# Substitutions in a nanobody against a TetR/AcrR family regulator

The target is a TetR/AcrR family transcriptional regulator from Chloroflexota: MSKQDTTSKHSEEPQETRKRIISAAARVLAEKGYDATTLREISREADAAPGLVHYYFGGKDQLLVEVLKSMGELHMQEGRELLKNVTPERFMEVAFALSATRLAEQPEAYRLRYELFSLGLHNARLSPGVRDLLAEGRDVIGQVVSWGQQLGAVSPSANRDALASLLLAVFDGLALQKMMDPTVDVDAVYQLLAQMIRGLPSDEK

The starting binder is a nanobody (VHH) of 115 residues: QLQLVESGGGLVQAGGSMRLSCAASRNLSGYALGWHRQAPGKQRELVAKILGTITAYADSVKGRFTISRDNTKNTVYLQMNSLKVEDTAVYYCAARRRYLLEPYWGQGTQVTVSS

Folding the sequences together gives this model.
């Protein structure tokens, strides 16, 4: 039994209800995909009153943005835990292995992400949310880059923001390639990328 | 719903070894798996984690503890060697799928290391 089930039922704050709905939405969306998921199903999964999901989020599109933001936060937390005790020599190997493992085991998150990208490209109402999601992704990757710089795994003079943008582009683009073409060798691409990053100039000679 | 049941805890003398098991009600493929522990009066802390082939350990157990899994038995293990009195805690198994904001937790198993 979850530690949260017995207390959330009787004294839940609005923010806790919101989180519970996002968590339920993540489960349903991952299982059924965006088109097949309804707000009623999410309400049922969240054990929330009918209409409460619409009240907090407005619609399925806005809820998808929040789900993807929450998945990003989860990825960052897990990455911190798995990288915390890694030696400088293994830092990039482990970081890229995390990305490769998530693609191989959890492709549904990328499917939802690409659906939202497509929606944001054609819908002015949703494009600010997509922009913010991407900016948050660059920020998260930038924090990991900073860790690598502090550990000596990444050149301290490397442009952190540019590297974060490059890495995000590789993560999203490489995942799409692999999902469409299983012969793509993700590990070989990441090995090359790690070598390129190791070769970046340092201010110190 | 995924259910997790820990076993293998008990009393062990310092310097000894013990293996904890966590049996899952479903296949664990696609889950990030871990062991946490909580000593009396302390917060629960991560002990070991495994995702795919990637493992990580708390500094206090590095070199002494090994996390592993057997997907054919839906089981994750924690091999604990060279046990110390400070390893005394309730040990919890955790499993998180990438799209879950909160992990599934087991009920915990007590490990007591006597001097």
């Amino acid at each position: 039994m979850s530690k949260q089930d017995t207390t959330s039922k009787h004294s839940e704050e609005p923010q806790e209800t919101r989180k519970r709905i996002i968590s339920a939405a993540a489960r349903v969306l991952a299982e059924k995909g965006y088109d097949a998921t309804t707000l009623r199903e999410i309400s049922r999964e969240a054990d929330a009153a009918p209409g409460l999901v619409h009240y907090y989020f407005g619609g399925k599109d806005q809820l998808l943005v929040e789900v993807l933001k929450s998945m990003g936060e989860l990825h960052m937390q897990e990455g911190r835990e798995l990288l915390k005790n890694v030696t400088p020599e293994r830092f990039m190997e482990v970081a890229f292995a995390l990305s490769a493992t998530r693609l191989a085991e959890q492709p549904e998150a990328y499917r939802l992400r690409y659906e939202l990208f497509s929606l944001g490209l054609h819908n002015a109402r949703l494009s600010p949310g997509v922009r913010d999601l991407l900016a948050e992704g660059r920020d998260v990757i930038g924090q990991v880059v900073s860790w690598g710089q502090q550990l000596g795994a990444v050149s301290p003079s490397a442009n952190r923001d540019a590297l974060a943008s490059l890495l995000l582009a590789v993560f999203d683009g490489l995942a799409l390639q692999k999902m469409m073409d299983p012969t793509v060798d993700v590990d070989a691409v990441y090995q090359l990328l790690a070598q390129m990053i190791r070769g970046l100039p340092s201010d110190e000679k | 719903q995924l259910q997790l049941v820990e076993s293998g805890g008990g009393l062990v003398q310092a310097g000894g070894s013990m293996r904890l098991s966590c049996a899952a009600s479903r296949n664990l493929s696609g889950y990030a798996l871990g062991w946490h522990r909580q000593a009396p009066g302390k917060q629960r802390e991560l002990v070991a984690k495994i995702l795919g082939t990637i493992t990580a350990y708390a500094d206090s157990v590095k070199g002494r503890f090994t996390i592993s899994r057997d997907n054919t038995k839906n089981t994750v293990y924690l091999q604990m060697n060279s046990l110390k009195v400070e390893d005394t805690a309730v040990y919890y198994c955790a499993a998180r799928r990438r799209y879950l904001l909160e992990p599934y937790w087991g009920q915990g198993t007590q490990v007591t290391v006597s001097s």

The site is mostly helical. It combines nonpolar target residues, including A26, A30, M71, L74, L82, A97 and L98, with acidic E78, E81, E105 and E108, basic R27 and R102, and polar H75, N85 and Q106.

Every structure and binding effect here is a computational estimate, presumably reasonable but never measured. Residues are numbered sequentially along each chain, without an antibody numbering scheme. Each design is compared with the reference, the best sequence up to that point. The first reference is the starting nanobody, which cannot be placed reliably on the target.

## Design 1: G30V + Y99K + L100K

G30V in CDR1, with Y99K + L100K in CDR3, gives a predicted loss. A flexible glycine becomes branched, and two largely nonpolar side chains become positively charged. Neither sequence has a dependable pose, so contacts cannot explain the difference.

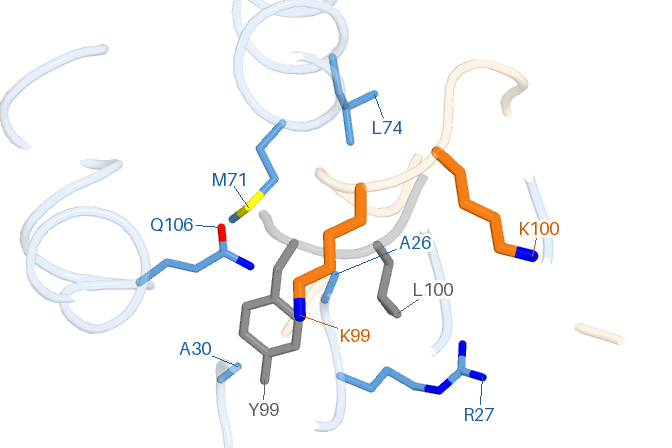
Y99K and L100K are shown with old side chains in gray, new ones in orange, and target residues including A26, R27 and M71 in blue. Here and below, any dashes link polar atoms that lie close in one sampled model; a bond that most other predictions lack is treated as absent in the text.

## Design 2: R98N

With R98N in CDR3, predicted binding is weaker. A short, neutral amide replaces a long, positive side chain. The nanobody's placement remains uncertain, leaving the cause open, and the starting sequence stays the reference.

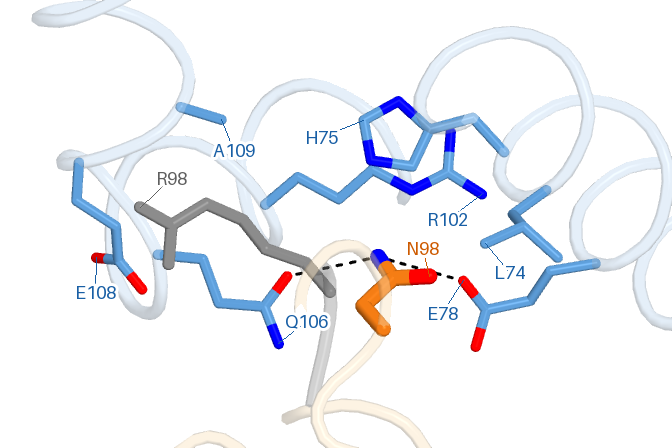
R98N is shown with target H75, E78, R102 and Q106.

## Design 3: S29H + L51I + R98Y

S29H + L51I + R98Y, one substitution in each CDR, brings a large predicted gain and becomes the reference. The nanobody now has a well-defined pose. Its H29 rests against target E105, its I51 against target E78, L82 and L98, and its Y98 against target R102 and Q106.

Histidine offers more packing surface than serine, isoleucine branches closer to the backbone than leucine, and tyrosine removes a positive charge near target R102. Any of these could help, but their contributions cannot be separated here.

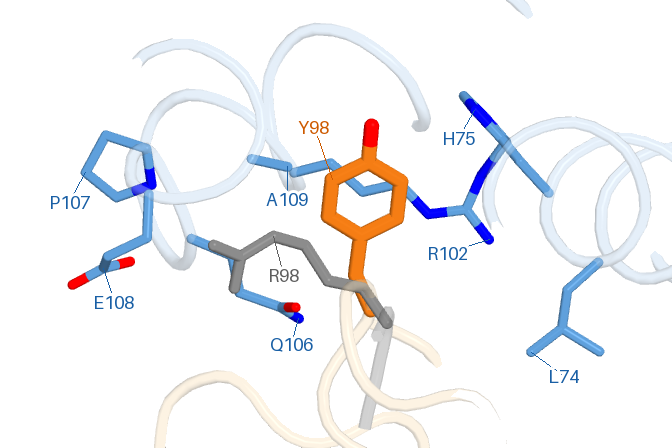
R98Y appears with target H75, R102 and Q106.

## Design 4: G52E + Y99W

G52E + Y99W produces a large predicted loss. In the reference, binder G52 in CDR2 grazes target T101 and E105, while binder Y99 nestles among target A30, M71, Q106 and E108. The variant has no reliable placement. The new glutamate may be repelled by target E105, or tryptophan may be too broad for the tyrosine's space.

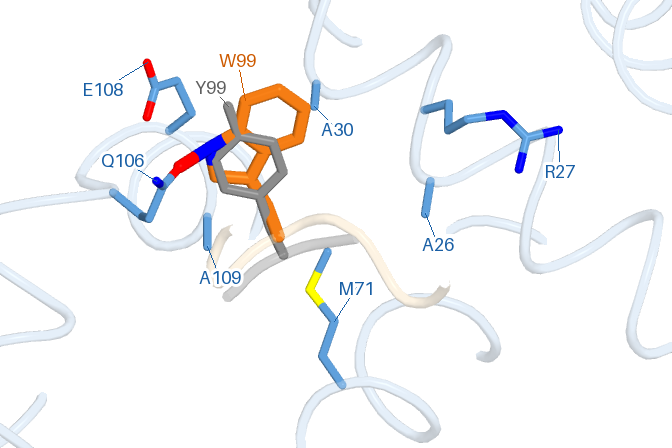
Y99W is drawn with target A30, M71, Q106 and E108.

## Design 5: G52A

G52A alone weakens predicted binding. The alanine presses against target T101, which glycine only brushes, so closer contact is not automatically useful. Glycine can adopt backbone angles that other residues find costly, and CDR2 may need either that freedom or the absence of a side chain.

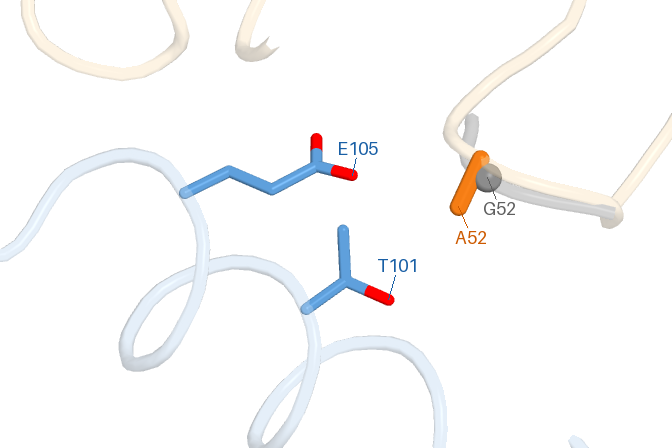
G52A is shown beside target T101 and E105.

## Design 6: T55L

The CDR2 substitution T55L leads to a predicted loss. Threonine lightly touches target L82, whereas leucine finds no consistent partner. Elsewhere, salt bridges from binder K49 to target E78 and from binder D59 to target K84 disappear, as does the packing of binder A56 against target L82. Threonine's branched side chain suits extended backbones, so it may help position these neighbours.

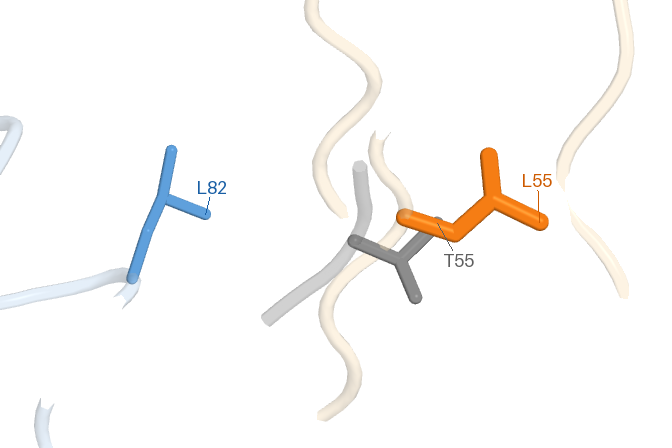
T55L appears with target L82.

## Design 7: I51E + R96E + Y99M

For I51E + R96E + Y99M, predicted binding is weaker. In the reference, binder R96 in CDR3 lies against target L74 and forms a salt bridge with target E78. The variant gives up both contacts and puts two glutamates, binder E51 and E96, near that same acidic residue, where repulsion is a likely cost.

There are new salt bridges, from binder E51 to target R102 and binder R97 to target E108. Binder M99 also reaches target L29, A109 and L112, though it leaves Q106. These additions apparently do not compensate, and contacts with target K84 and N85 are lost too.

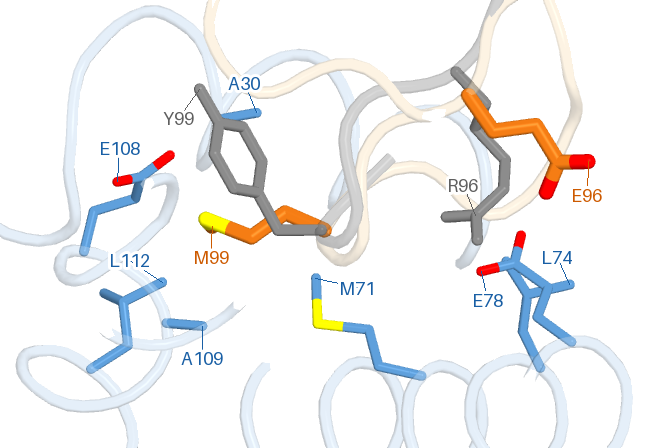
Y99M and R96E are shown with target M71, L74, E78 and E108.

## Design 8: G30R + G52S + L101T

G30R + G52S + L101T makes predicted binding much weaker, and the pose becomes uncertain. In the reference, the backbone of binder G30 hydrogen-bonds to target Q106, and binder L101 in CDR3 covers target I22, A26, S70 and M71. Replacing two glycines could crowd the interface, while threonine offers that mostly nonpolar patch less hydrocarbon than leucine does.

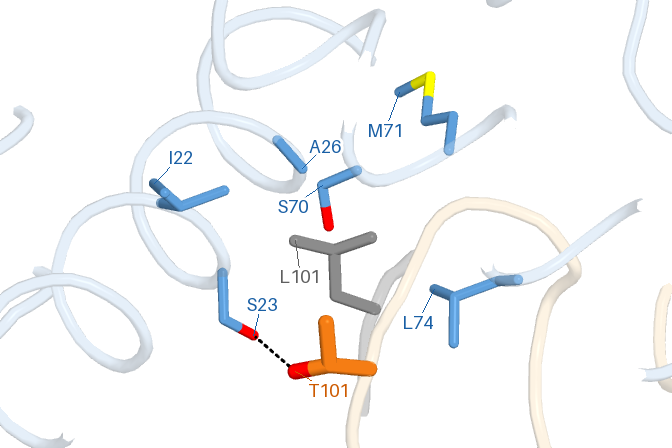
L101T is drawn with target I22, A26, S70 and M71.

## Design 9: I54Y

I54Y in CDR2 causes a large predicted loss on its own. The isoleucine fits against a hydrophobic patch formed by target L82, A97 and L98; with tyrosine, no clear binding position emerges. The patch probably suits a compact aliphatic side chain better than a long ring with a polar tip.

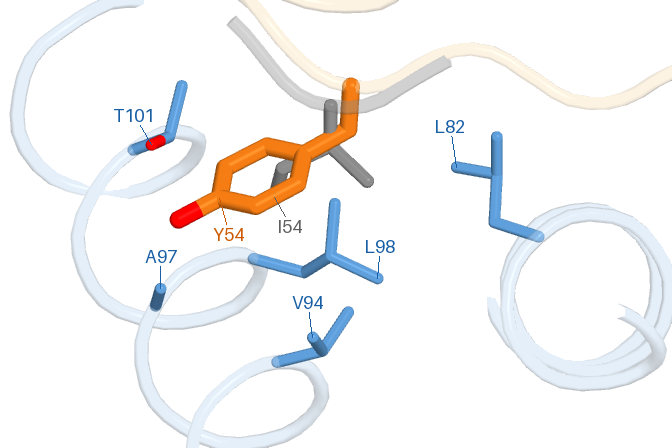
I54Y appears with target L82, V94, A97 and L98.

## Design 10: Y98G + L101P

Y98G + L101P in CDR3 yields a predicted gain, and both substitutions pass into the reference. Binder G98 gives up the tyrosine's packing against target R102 and Q106, and only skims target L74, H75, E78 and Q106. Binder P101 meets target S23 and L74 in place of the leucine's partners.

Their neighbours gain contacts: binder R97 forms a salt bridge with target E108, and binder Y99 adds packing against target H75 and a hydrogen bond to target E108. Meanwhile, binder K49, A56 and D59 lose their contacts with target E78, L82 and K84, respectively. Flexible glycine and rigid proline may together reshape the loop so that the surrounding side chains sit better.

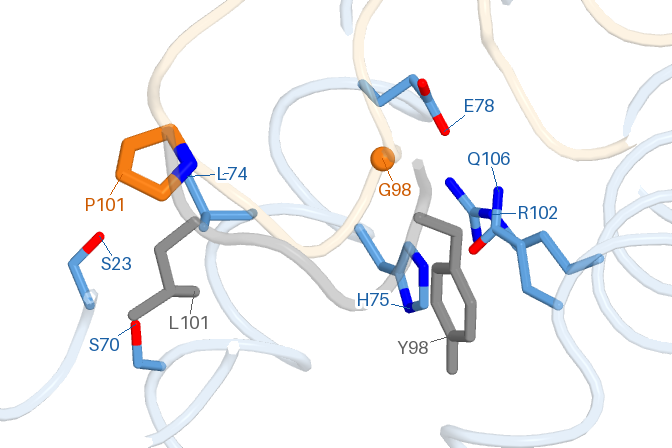
Y98G and L101P are shown with target S23, L74, H75 and Q106.

## Design 11: H29M + G30Y

H29M + G30Y in CDR1 results in a large predicted loss. Both original residues engage target E105, binder H29 by packing and binder G30 now through a backbone hydrogen bond. The variant cannot be positioned with confidence. A tyrosine may obstruct the backbone's close approach, and flexible methionine may be a poor replacement for the flat histidine ring.

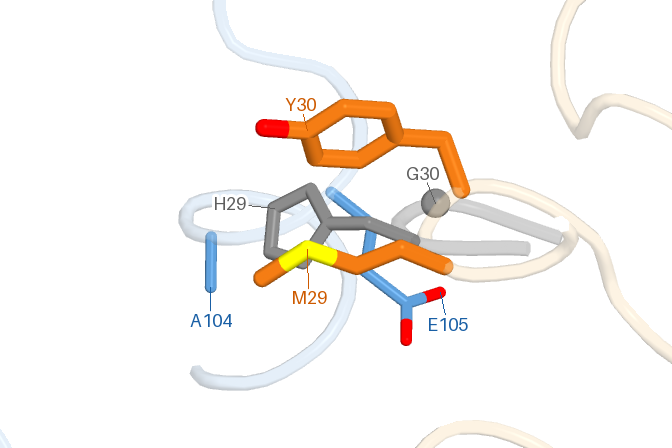
G30Y and H29M are drawn beside target A104 and E105.

## Design 12: G30I + Y31R + G98F

With G30I + Y31R + G98F, predicted binding is far weaker. Binder R31 forms a salt bridge with target E78, where the original tyrosine only grazes target E105. Binder F98 lies against target M71, Q106 and A109, and binder Y99 picks up target A26 and R27.

In exchange, target E105 loses its hydrogen bond to binder position 30 and its packing with binder H29. Binder R97 loses its bridge to target E108, and binder Y99 leaves target H75. The added bulk seems to push the loops out of a more favorable arrangement.

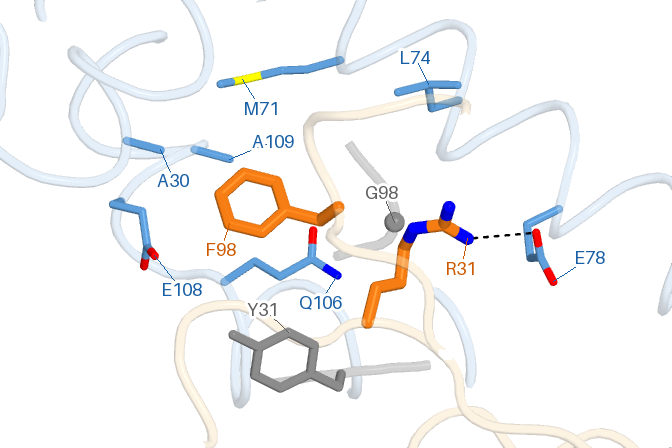
G98F and Y31R appear with target M71, E78, Q106 and A109.

## Design 13: I54D + P101F

The pair I54D + P101F gives a large predicted loss and no trustworthy pose. Aspartate puts a charge where binder I54 meets target L82, A97 and L98, and burying it would probably be costly. Phenylalanine removes proline's backbone constraint and adds bulk near target S23 and L74. Either substitution could be responsible.

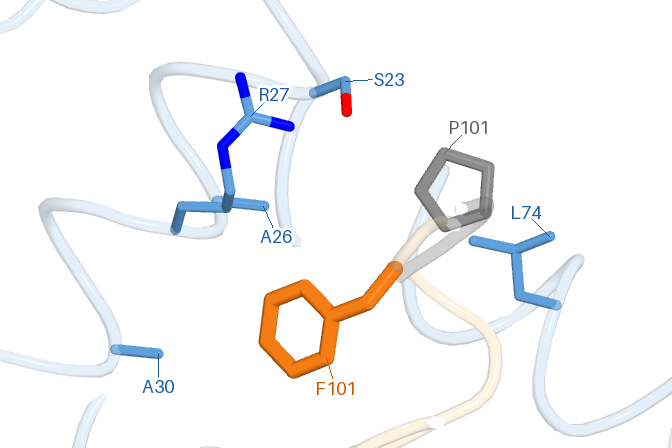
P101F is shown with target S23, A26 and L74, with the variant overlaid on the reference pose.

## Design 14: Y31W + G98N + L100V

Y31W + G98N + L100V greatly weakens predicted binding. Binder W31, like the tyrosine, makes only glancing contact, and binder V100 keeps the leucine's partners, target A26 and R27. Binder N98 hydrogen-bonds to target H75 and leans on target Q106.

Nearby, binder R97 trades its salt bridge with target E108 for contacts with target A30. Binder Y99 gains target L29 but loses its packing with target H75 and its hydrogen bond to target E108. As in design 12, disturbing these two binder residues may outweigh the new contacts.

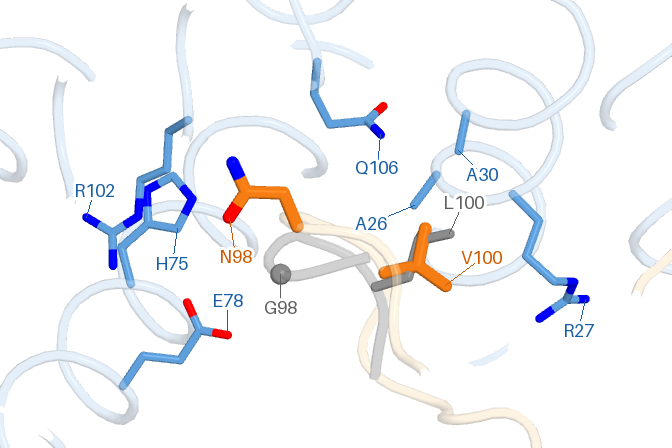
L100V and G98N are drawn with target A26, R27, H75 and Q106.

## Design 15: I51F

I51F in CDR2 makes predicted binding stronger and is carried into the reference. Phenylalanine keeps the isoleucine's contacts with target L82 and L98, leaves target E78, and extends to target T101, R102 and Q106. The ring plausibly fills this space more completely, covering both the leucines and the hydrocarbon parts of polar side chains. Binder K49 and A56 also settle against target L82, and the backbone of binder G30 adds a hydrogen bond to target Q106.

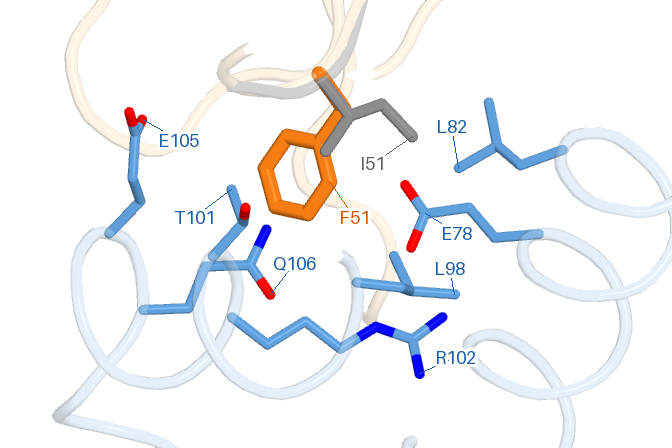
I51F appears with target L82, L98, T101, R102 and Q106.

## Design 16: K49Q + P101A

K49Q + P101A comes out as a predicted loss. In CDR2, glutamine preserves the lysine's packing against target L82 but, being neutral, cannot keep its salt bridge with target E81. In CDR3, alanine only brushes target L74, whereas proline rests on both target S23 and L74. Lost charge pairing and reduced packing may each contribute.

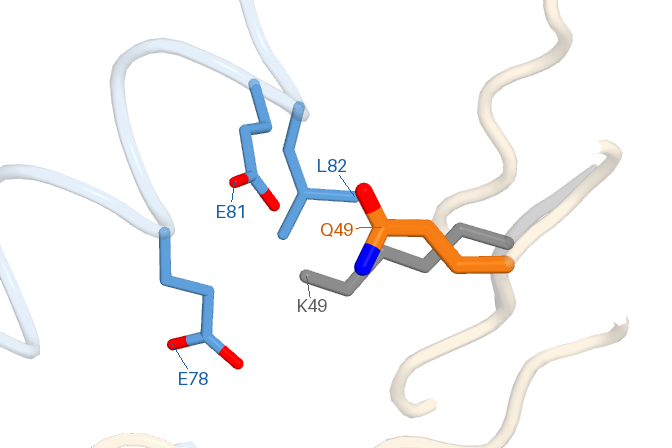
K49Q is shown with target E78, E81 and L82.

## Design 17: G98R

G98R, which restores the starting residue, brings a large predicted loss. The glycine makes only light contact with target L74, H75, E78 and Q106, yet with arginine the nanobody has no definite pose. Crowding, reduced backbone freedom or repulsion from target R102 could explain this. Charge is unlikely to be the whole story, since neutral asparagine fares worse than arginine in design 2.

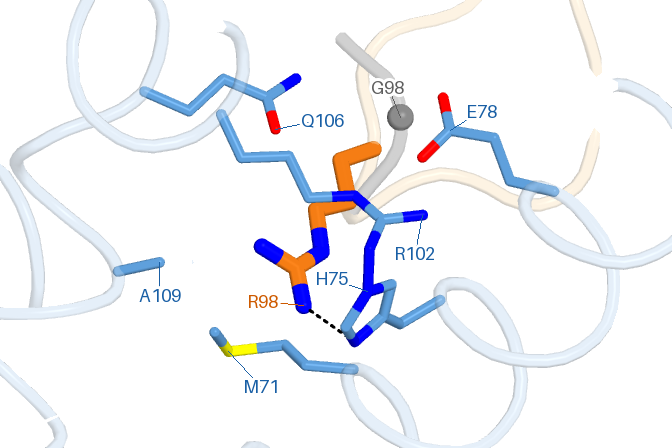
G98R is drawn with target H75, E78, R102 and Q106.

## The final sequence: S29H + L51F + R98G + L101P

Design 15 is the best overall, with a confidently modelled interface and far stronger predicted binding than the start: QLQLVESGGGLVQAGGSMRLSCAASRNLHGYALGWHRQAPGKQRELVAKIFGTITAYADSVKGRFTISRDNTKNTVYLQMNSLKVEDTAVYYCAARRGYLPEPYWGQGTQVTVSS

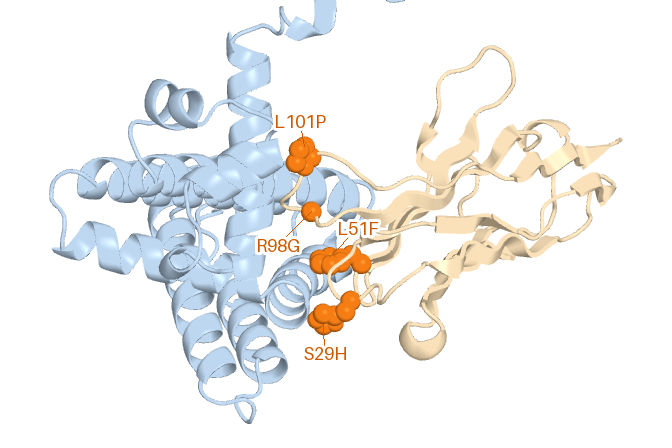
The whole complex shows the target in pale blue and the binder in pale orange, with side chains that differ from the start as orange spheres.

## What this target wants from a binder

The predictions favor hydrophobic packing from CDR2 onto the patch around target L82 and L98. The binder supplies an aromatic ring at F51 and a compact aliphatic side chain at I54, each supported by a single-substitution comparison. Around them, binder A56 touches target L82, positively charged binder K49 pairs with target E81, and binder framework residue D59 hydrogen-bonds to target N85.

In CDR3, the favored arrangement has binder R97 and Y99 both engaging target E108, with the tyrosine ring against target A30, M71, H75 and Q106. Nonpolar binder L100 covers target A26 and R27, and binder P101 meets target S23 and L74. In CDR1, binder H29 lies against target E105, while the backbone of binder G30 bonds to target E105 and Q106. These preferences are less certain individually because they come from combined substitutions.

The predictions also favor glycine at binder positions 52 and 98 and, with less direct evidence, at 30. They argue against acidic side chains near target E78, tyrosine or probably a charge at binder position 54, leucine at binder position 55, and extra bulk that wins new contacts by displacing those with target E105 and E108.